# Mutating a minibinder against a gammaproteobacterial ATPase

The target is an ATPase from Gammaproteobacteria, possibly a single domain of it.

Target sequence: MSDSSAVIRTERAAFEQQTDGWKVMLERELATVPAQVWTWLTDPDHLRQWLAPGEMDLSPGGRVRIEFEMSGEPIDSHIIELEPERHLTYSWSNGDAPRRPLRWDLAPTNSGTRLTLTIGLLPEDQIAISAAGWDAHLQMLEAAVAGVPLSFPVARFKESRSRFEEALSASP

Starting minibinder sequence: KKKKKLKKFVFFFDDDDDDYEFEIEIYYDDDRYKVHVKNVNNGDSVVFDVDDDDDEDVVYDIFWFLLFHFHFPADNLRLRYERR

Modelled complex:
């Protein structure tokens, strides 16, 4: 921890360089309670509206399988941490090695829920694309929770990727 | 309002074990440019909105969309595309 931190903050994302990769943090305010948000992160009928067809065994070490409509290899891994309606972590990978932790945190607010997504162990050339892809899917989540599901917002994705690339390349 | 077909592409991704082929149709519908991407190998498809129909911008957006969503299993993936 002798490196001066590479924490880069933008309106929609924070990026932090770590010893073995990068961490990205994205945040949304959702206008519903944590219990309802939890169903949007875990229920197959909800997942397919903003992310992909999938299923989760919500128990310690339970299986997580998420497969986008245009299949390659699915996300197929296991739950690393679980506290219902508070947080959920599993690996964003096919298999648990190499581990690519994806963590959701839910905090109640006066107007609903603060949802935080933390993406870990990203290689440098995947930071902007991963952050932009998840930023776009979080917009879809927000819309789905509001009852007006959207298709993948490519305009948002392109804009976010460009902004994140600029932020990451900016240096004193 | 009627769909208006604008352009078609075919994307090819190759790795050591497999070839992947995607048919792409760009069209204007419901006051938006839209992209229909079809995985030729298994018939799966998706539609998403795009901002414009410029070839270089749309091809780039489709490429990165596929890289984010379609988890290719091999390290040495090769890409080419053809406009129809």
């Amino acid at each position: 921890m002798s490196d001066s931190s590479a924490v880069i903050r933008t309106e929609r994302a924070a990026f932090e360089q770590q010893t073995d990769g990068w961490k990205v943090m994205l945040e949304r305010e959702l206008a519903t309670v944590p219990a309802q948000v939890w169903t949007w992160l875990t229920d197959p009928d909800h997942l397919r509206q903003w992310l992909a067809p999938g299923e989760m065994d919500l128990s310690p070490g339970g299986r997580v399988r998420i497969e986008f409509e245009m299949s390659g290899e699915p996300i197929d891994s296991h739950i690393i941490e679980l506290e219902p309606e508070r947080h959920l972590t599993y690996s964003w990978s096919n298999g648990d090695a190499p581990r690519r932790p994806l963590r959701w945190d839910l905090a109640p607010t006066n107007s609903g829920t603060r949802l935080t997504l933390t993406i870990g162990l990203l290689p440098e050339d995947q930071i902007a694309i991963s952050a932009a892809g998840w930023d776009a899917h979080l917009q879809m989540l927000e819309a789905a929770v509001a009852g007006v599901p959207l298709s993948f917002p490519v305009a948002r994705f392109k804009e976010s990727r460009s902004r994140f690339e600029e932020a990451l390349s900016a240096s004193p | 309002k009627k769909k208006k077909k604008l352009k078609k592409f075919v994307f090819f991704f190759d790795d050591d074990d497999d070839d992947y082929e995607f048919e792409i149709e760009i069209y204007y519908d419901d006051d938006r440019y839209k992209v229909h991407v079809k995985n030729v190998n298994n018939g799966d498809s998706v539609v998403f909105d795009v901002d414009d129909d410029d070839d270089e911008d749309v091809v780039y957006d489709i490429f990165w969309f596929l890289l984010f969503h379609f988890h290719f299993p091999a390290d040495n993936l090769r890409l080419r595309y053809e406009r129809r």

All structures and mutation effects described here were computed, and none was measured in the laboratory.

## 1. F48→Y and D49→S

The starting design served as the first template, the best design so far against which a variant was compared. On the binder's fourth strand, F48 rested against target V154, while D49 only grazed target F152 and V154. Predicted binding was reduced, and the variant could not be placed reliably on the target. A tyrosine hydroxyl may suit this nonpolar patch poorly, though the serine could equally have been responsible.

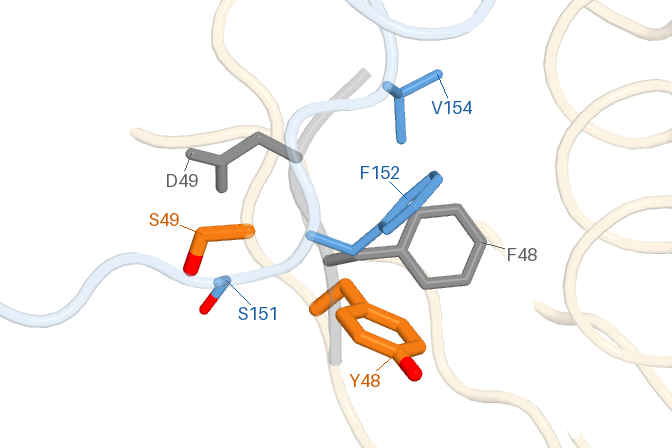
Binder F48→Y and D49→S near target S151, F152 and V154, with old side chains in gray, new ones in orange and target residues in blue. Throughout, dashed lines are the polar contacts of just the one model drawn; the discussion ignores those that don't recur across predictions.

## 2. H69→Y and F70→E

Both mutations fell in the binder's first helix. H69 lay against target F68 and F152 and hydrogen-bonded to target H137, while F70 covered the target's M70, S71 and G72. The variant ranked lower, with no dependable binding pose. Tyrosine may have disrupted the histidine's hydrogen bond, or glutamate may have been unwelcome on a loop flanked by the target's acidic E69 and E73.

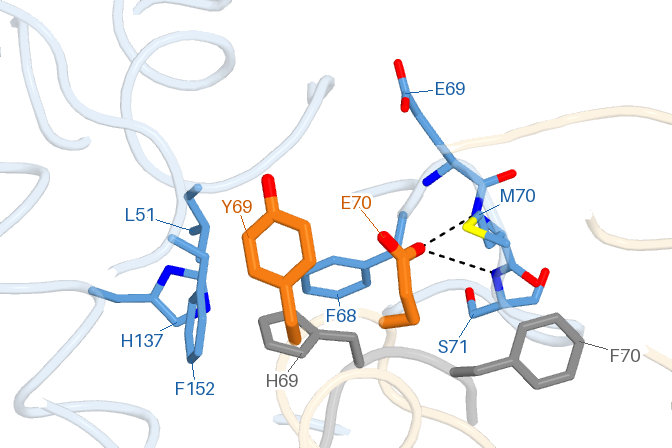
Binder H69→Y and F70→E beside target F68, M70, S71, H137 and F152.

## 3. P73→R

Binder P73, in the loop after the first helix, had no consistent contact with the target. Predicted affinity decreased, and the model of the complex became uncertain. Contacts do not explain this, but proline restricts the backbone and may have helped shape the loop.

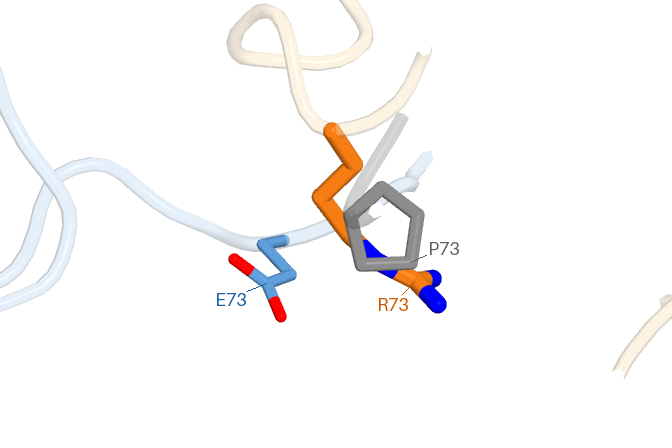
Binder P73→R near target E73, with the variant overlaid on the template's pose.

## 4. F70→W

This mutation enlarged the binder ring that lay on target M70, S71 and G72. Predicted binding was reduced, and no trustworthy pose emerged. The broad, rigid indole was probably too bulky to sit against this loop.

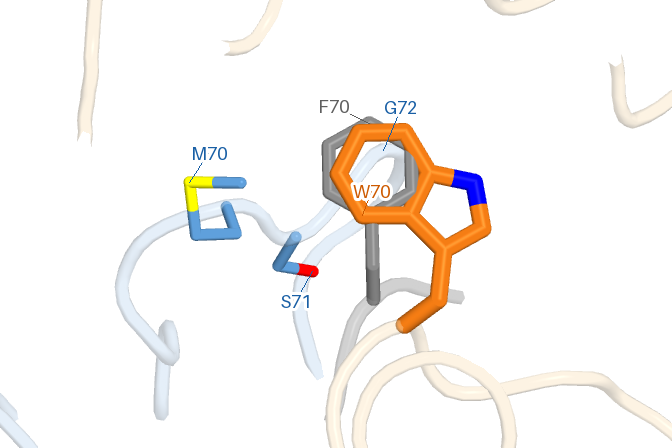
Binder F70→W next to target M70, S71 and G72.

## 5. V37→L and W64→N

V37, on the binder's third strand, touched target M70, and W64, in its first helix, spanned target I129, F157 and R161. The variant ranked lower and lacked a reliable pose. Small, polar asparagine would be unlikely to replace tryptophan's broad packing surface, although the longer leucine may also have contributed.

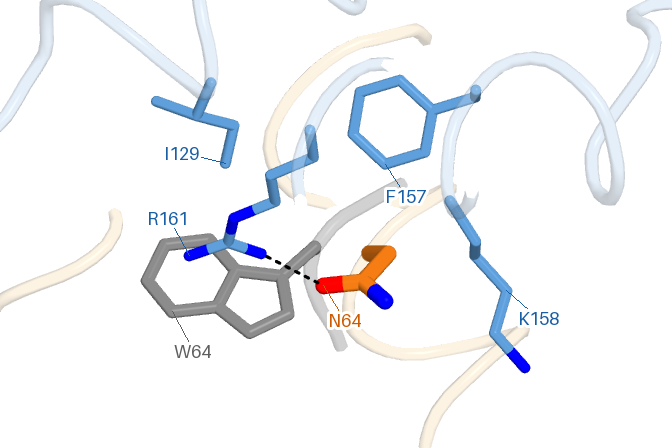
Binder W64→N among target I129, F157, K158 and R161.

## 6. D44→Y and F48→L

On the binder's fourth strand, D44 sat against target E69 and F48 against target V154. Predicted affinity increased greatly, and this variant became the template.

Y44 and L48 kept the same partners, and binder L67 gained contact with target I129. Tyrosine plausibly relieved repulsion between two acidic side chains while adding packing surface, and leucine may have fitted the valine more neatly. Their separate contributions remained unknown.

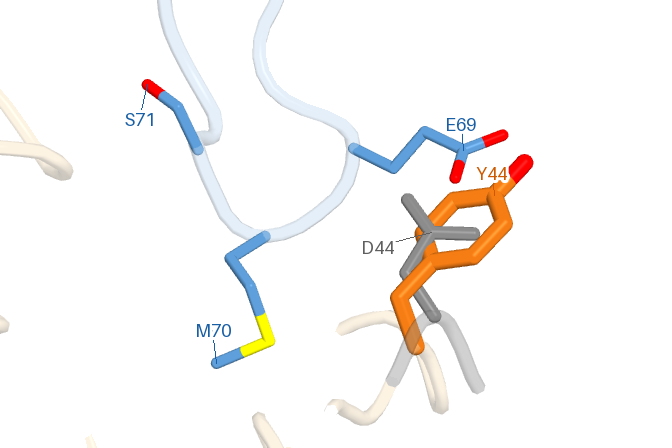
Binder D44→Y beside target E69, M70 and S71.

## 7. F22→I and D57→N

F22, on the binder's second strand, pressed against target M70, while D57 in the first helix formed a salt bridge with target K158. The variant ranked far lower, and its placement on the target was unreliable. Asparagine lacks the charge for that bridge and isoleucine has less reach than phenylalanine, so either could have mattered.

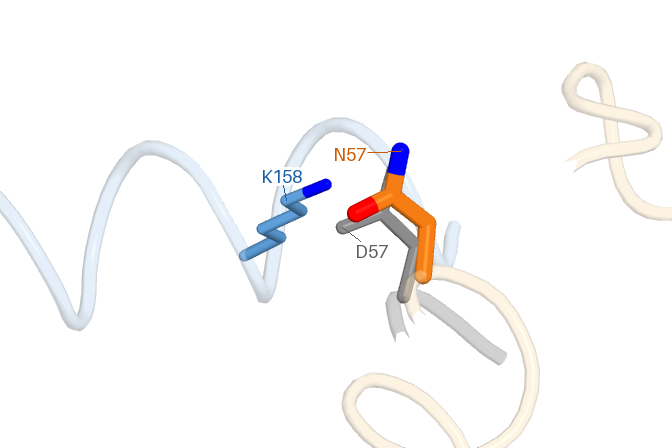
Binder D57→N near target K158.

## 8. L67→K and F70→M

In the binder's first helix, L67 leaned on target I129 and F70 on target M70 and S71. Predicted binding was sharply reduced.

K67 made no lasting target contact, and the binder's new methionine touched only target S71. A salt bridge appeared between binder D61 and target R161 but evidently did not compensate. Putting a charge beside the nonpolar I129 was a plausible cause, though this pairing could not establish it.

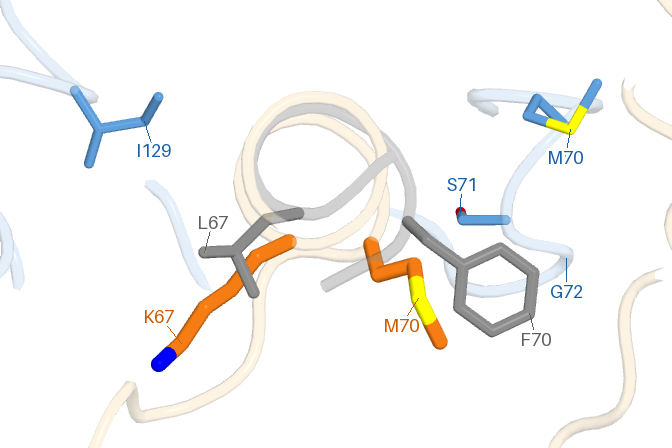
Binder L67→K and F70→M with target M70, S71, G72 and I129.

## 9. L48→M and Y60→V

Binder L48 contacted target V154, while Y60, in the first helix, both lay against target R161 and hydrogen-bonded to it. Predicted affinity decreased.

M48 reached target F152 as well as V154, but V60 no longer engaged the target. Binder H69 gained a backbone hydrogen bond to target S71, and binder F70 lost contact with target M70. The missing arginine interaction may have been the cost, and valine is also a relatively poor helix former, but the methionine's effect could not be separated.

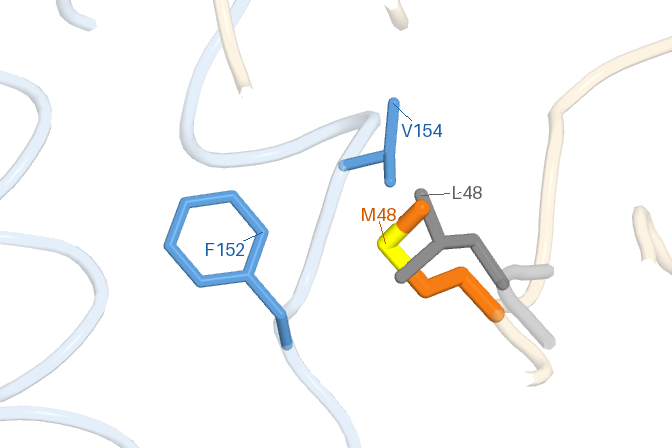
Binder L48→M beside target F152 and V154.

## 10. N42→I and V46→Y

N42, in a binder loop, brushed target E69, M70 and S71, and V46 on the fourth strand nestled against target M70. Predicted binding was greatly reduced, leaving no credible pose. Tyrosine may have crowded the target methionine, or branched isoleucine may have strained a turn that suited asparagine.

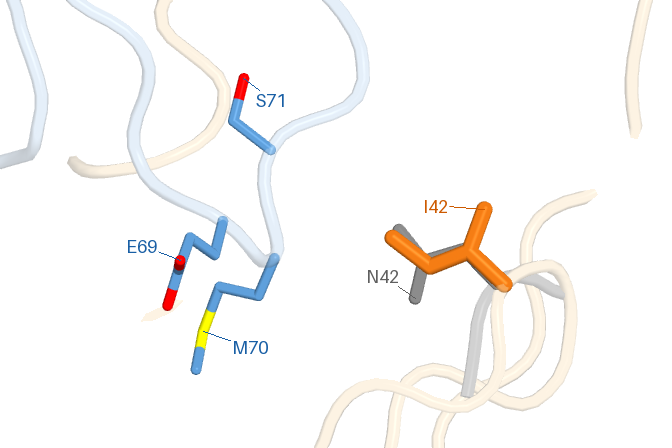
Binder N42→I near target E69, M70 and S71.

## 11. S45→P and F70→M

S45, on the binder's fourth strand, lightly touched target M70, while binder F70 rested on target M70 and S71. This variant ranked much lower and could not be positioned with confidence. Proline cannot donate a backbone hydrogen bond and may have distorted the strand carrying Y44, V46 and L48, although it was not tested alone.

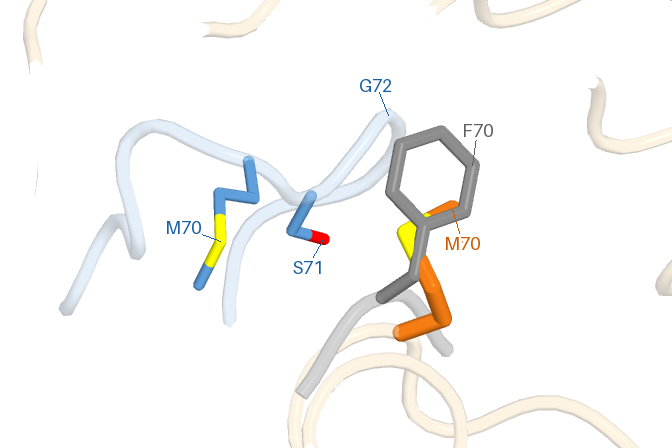
Binder F70→M alongside target M70, S71 and G72.

## 12. F68→W and D75→S

F68, in the binder's first helix, sat among target I129, S130, G133, W134 and H137. Binder D75 lay in a loop without a persistent target contact. Predicted binding was improved, and both mutations were carried into the new template.

W68 retained those neighbors and also reached target F68. Binder Y20 gained a hydrogen bond to target E73 and binder Y44 met target M70, although binder D18 came near the like-charged E73. Binder Y60 and H69 lost their hydrogen bonds to target R161 and H137, respectively, and H69 left target F152. The larger ring probably filled the space beside the target's small G133 more fully, but an indirect contribution from serine could not be excluded.

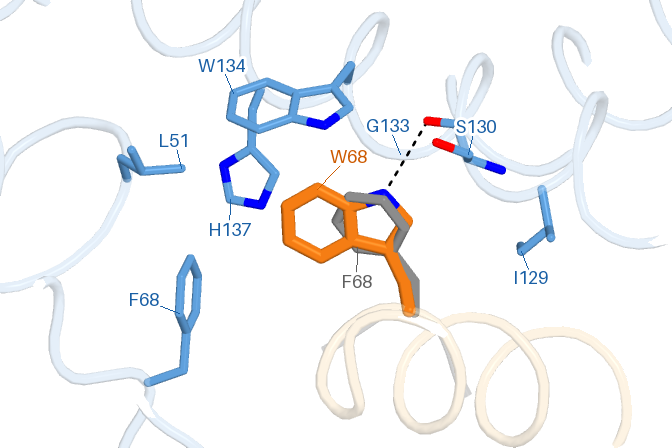
Binder F68→W surrounded by target L51, F68, I129, S130, G133, W134 and H137.

## 13. N39→Y and Y44→K

N39, on the binder's third strand, hydrogen-bonded to the backbone of target M70, while binder Y44 lay across target E69 and M70. Predicted affinity decreased steeply, and no convincing pose remained. Although lysine could in principle pair with E69, that apparently did not offset losing the aromatic surface, the asparagine's hydrogen bond, or both.

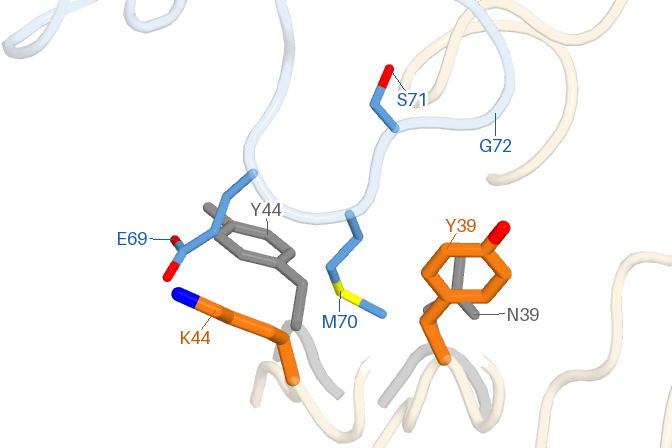
Binder N39→Y and Y44→K beside target E69, M70, S71 and G72.

## 14. F70→M

In the current template, binder F70 contacted target S71 and E73. With this mutation alone, the variant ranked higher and became the template.

Binder M70 touched only target S71. Binder H69 shifted away from target M70, regaining its hydrogen bond to target H137 and its packing on target F152, while binder Y20 settled against target E73. A slimmer, flexible side chain seemingly gave these neighbors room, consistent with the poorer result for tryptophan here. The earlier variants containing F70→M may therefore have suffered from their accompanying mutations, though they also had a different template.

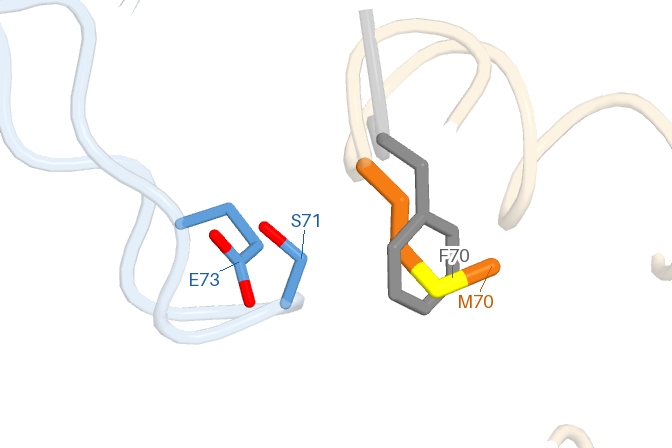
Binder F70→M next to target S71 and E73.

## 15. V58→I and H71→Q

V58, in the binder's first helix, had no regular target partner. H71, just past that helix, touched target F68, E73 and I75, hydrogen-bonded to the backbone of target E73, and used its own backbone to bond to target R100. Predicted binding was essentially unchanged, so the template was kept.

I58 also stayed clear of the target. Q71 retained target F68 but exchanged the other partners for packing and a hydrogen bond with target W92. Binder D52 and D61 replaced D57 in salt bridges to target K158, and binder D51 reached target A155, while binder L48 and Y60 lost target F152 and R161, respectively. These gains and losses appeared to balance.

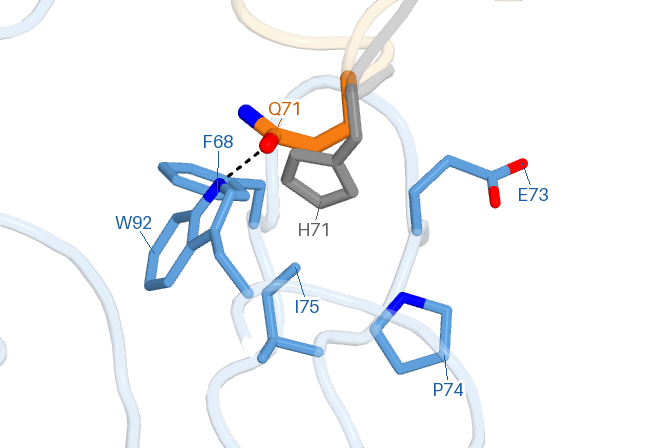
Binder H71→Q among target F68, E73, P74, I75 and W92.

## 16. F65→Y

F65, in the binder's first helix, bridged target M70 and F152. The variant ranked about level with the template, which was retained. Y65 still met target F152 but no longer target M70, suggesting that the hydroxyl was tolerated without offering an advantage.

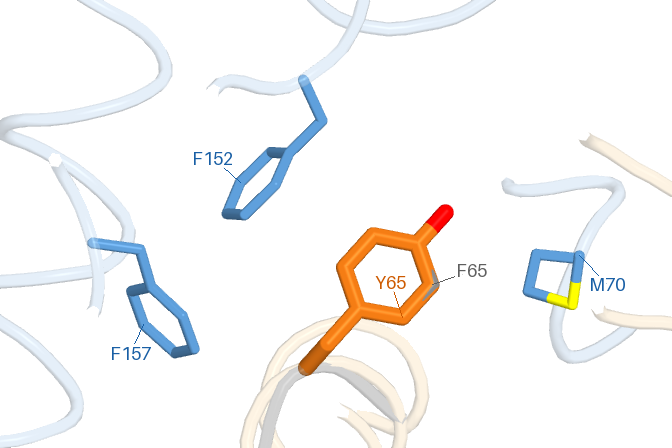
Binder F65→Y with target M70, F152 and F157.

## The resulting design

The best design was variant 14, carrying D44→Y, F48→L, F68→W, F70→M and D75→S. It ranked far higher than the starting design, and its interface was modelled with confidence.

Final sequence: KKKKKLKKFVFFFDDDDDDYEFEIEIYYDDDRYKVHVKNVNNGYSVVLDVDDDDDEDVVYDIFWFLLWHMHFPASNLRLRYERR

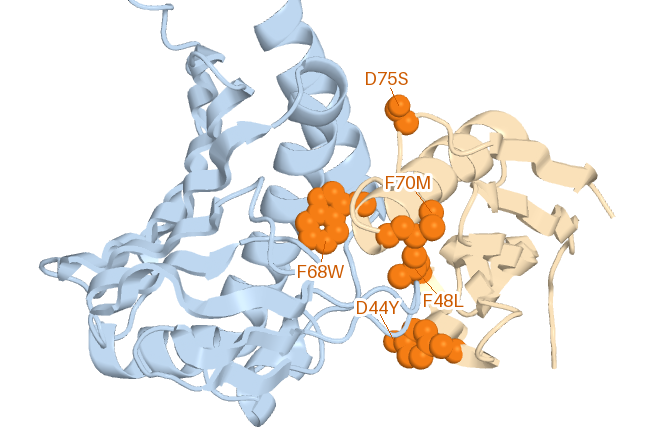
The final complex, with the target in pale blue, the binder in pale orange and side chains that differ from the start as orange spheres.

## What the predictions favor

The predictions favor a largely nonpolar cradle around target M70, formed by binder F22, V37, Y44, V46, F65 and L66, with N39 and N42 hydrogen-bonding to the target loop's backbone. They favor tyrosine at binder position 44, beside target E69, together with leucine at 48, against target F152 and V154.

On the binder's helix, they favor large aromatics at 64, against target I129, F157 and R161, and at 68, against target G133, W134 and H137. Position 69 appears suited to histidine, which bonds to target H137, and position 70 to flexible methionine. Binder D57 and D61 complement target K158 and R161, with Y60 lying along the arginine. Binder position 65 accepts phenylalanine or tyrosine, and 71 appears to tolerate glutamine as well as histidine.

The clearest things to avoid in the binder are tryptophan at 70 and arginine in place of P73, each of which reduced predicted binding on its own. Paired mutations suggest further caution about shrinking W64 or Y60, neutralizing D57, placing charges at 44, 67 or 70, crowding target M70, or putting proline into the fourth strand.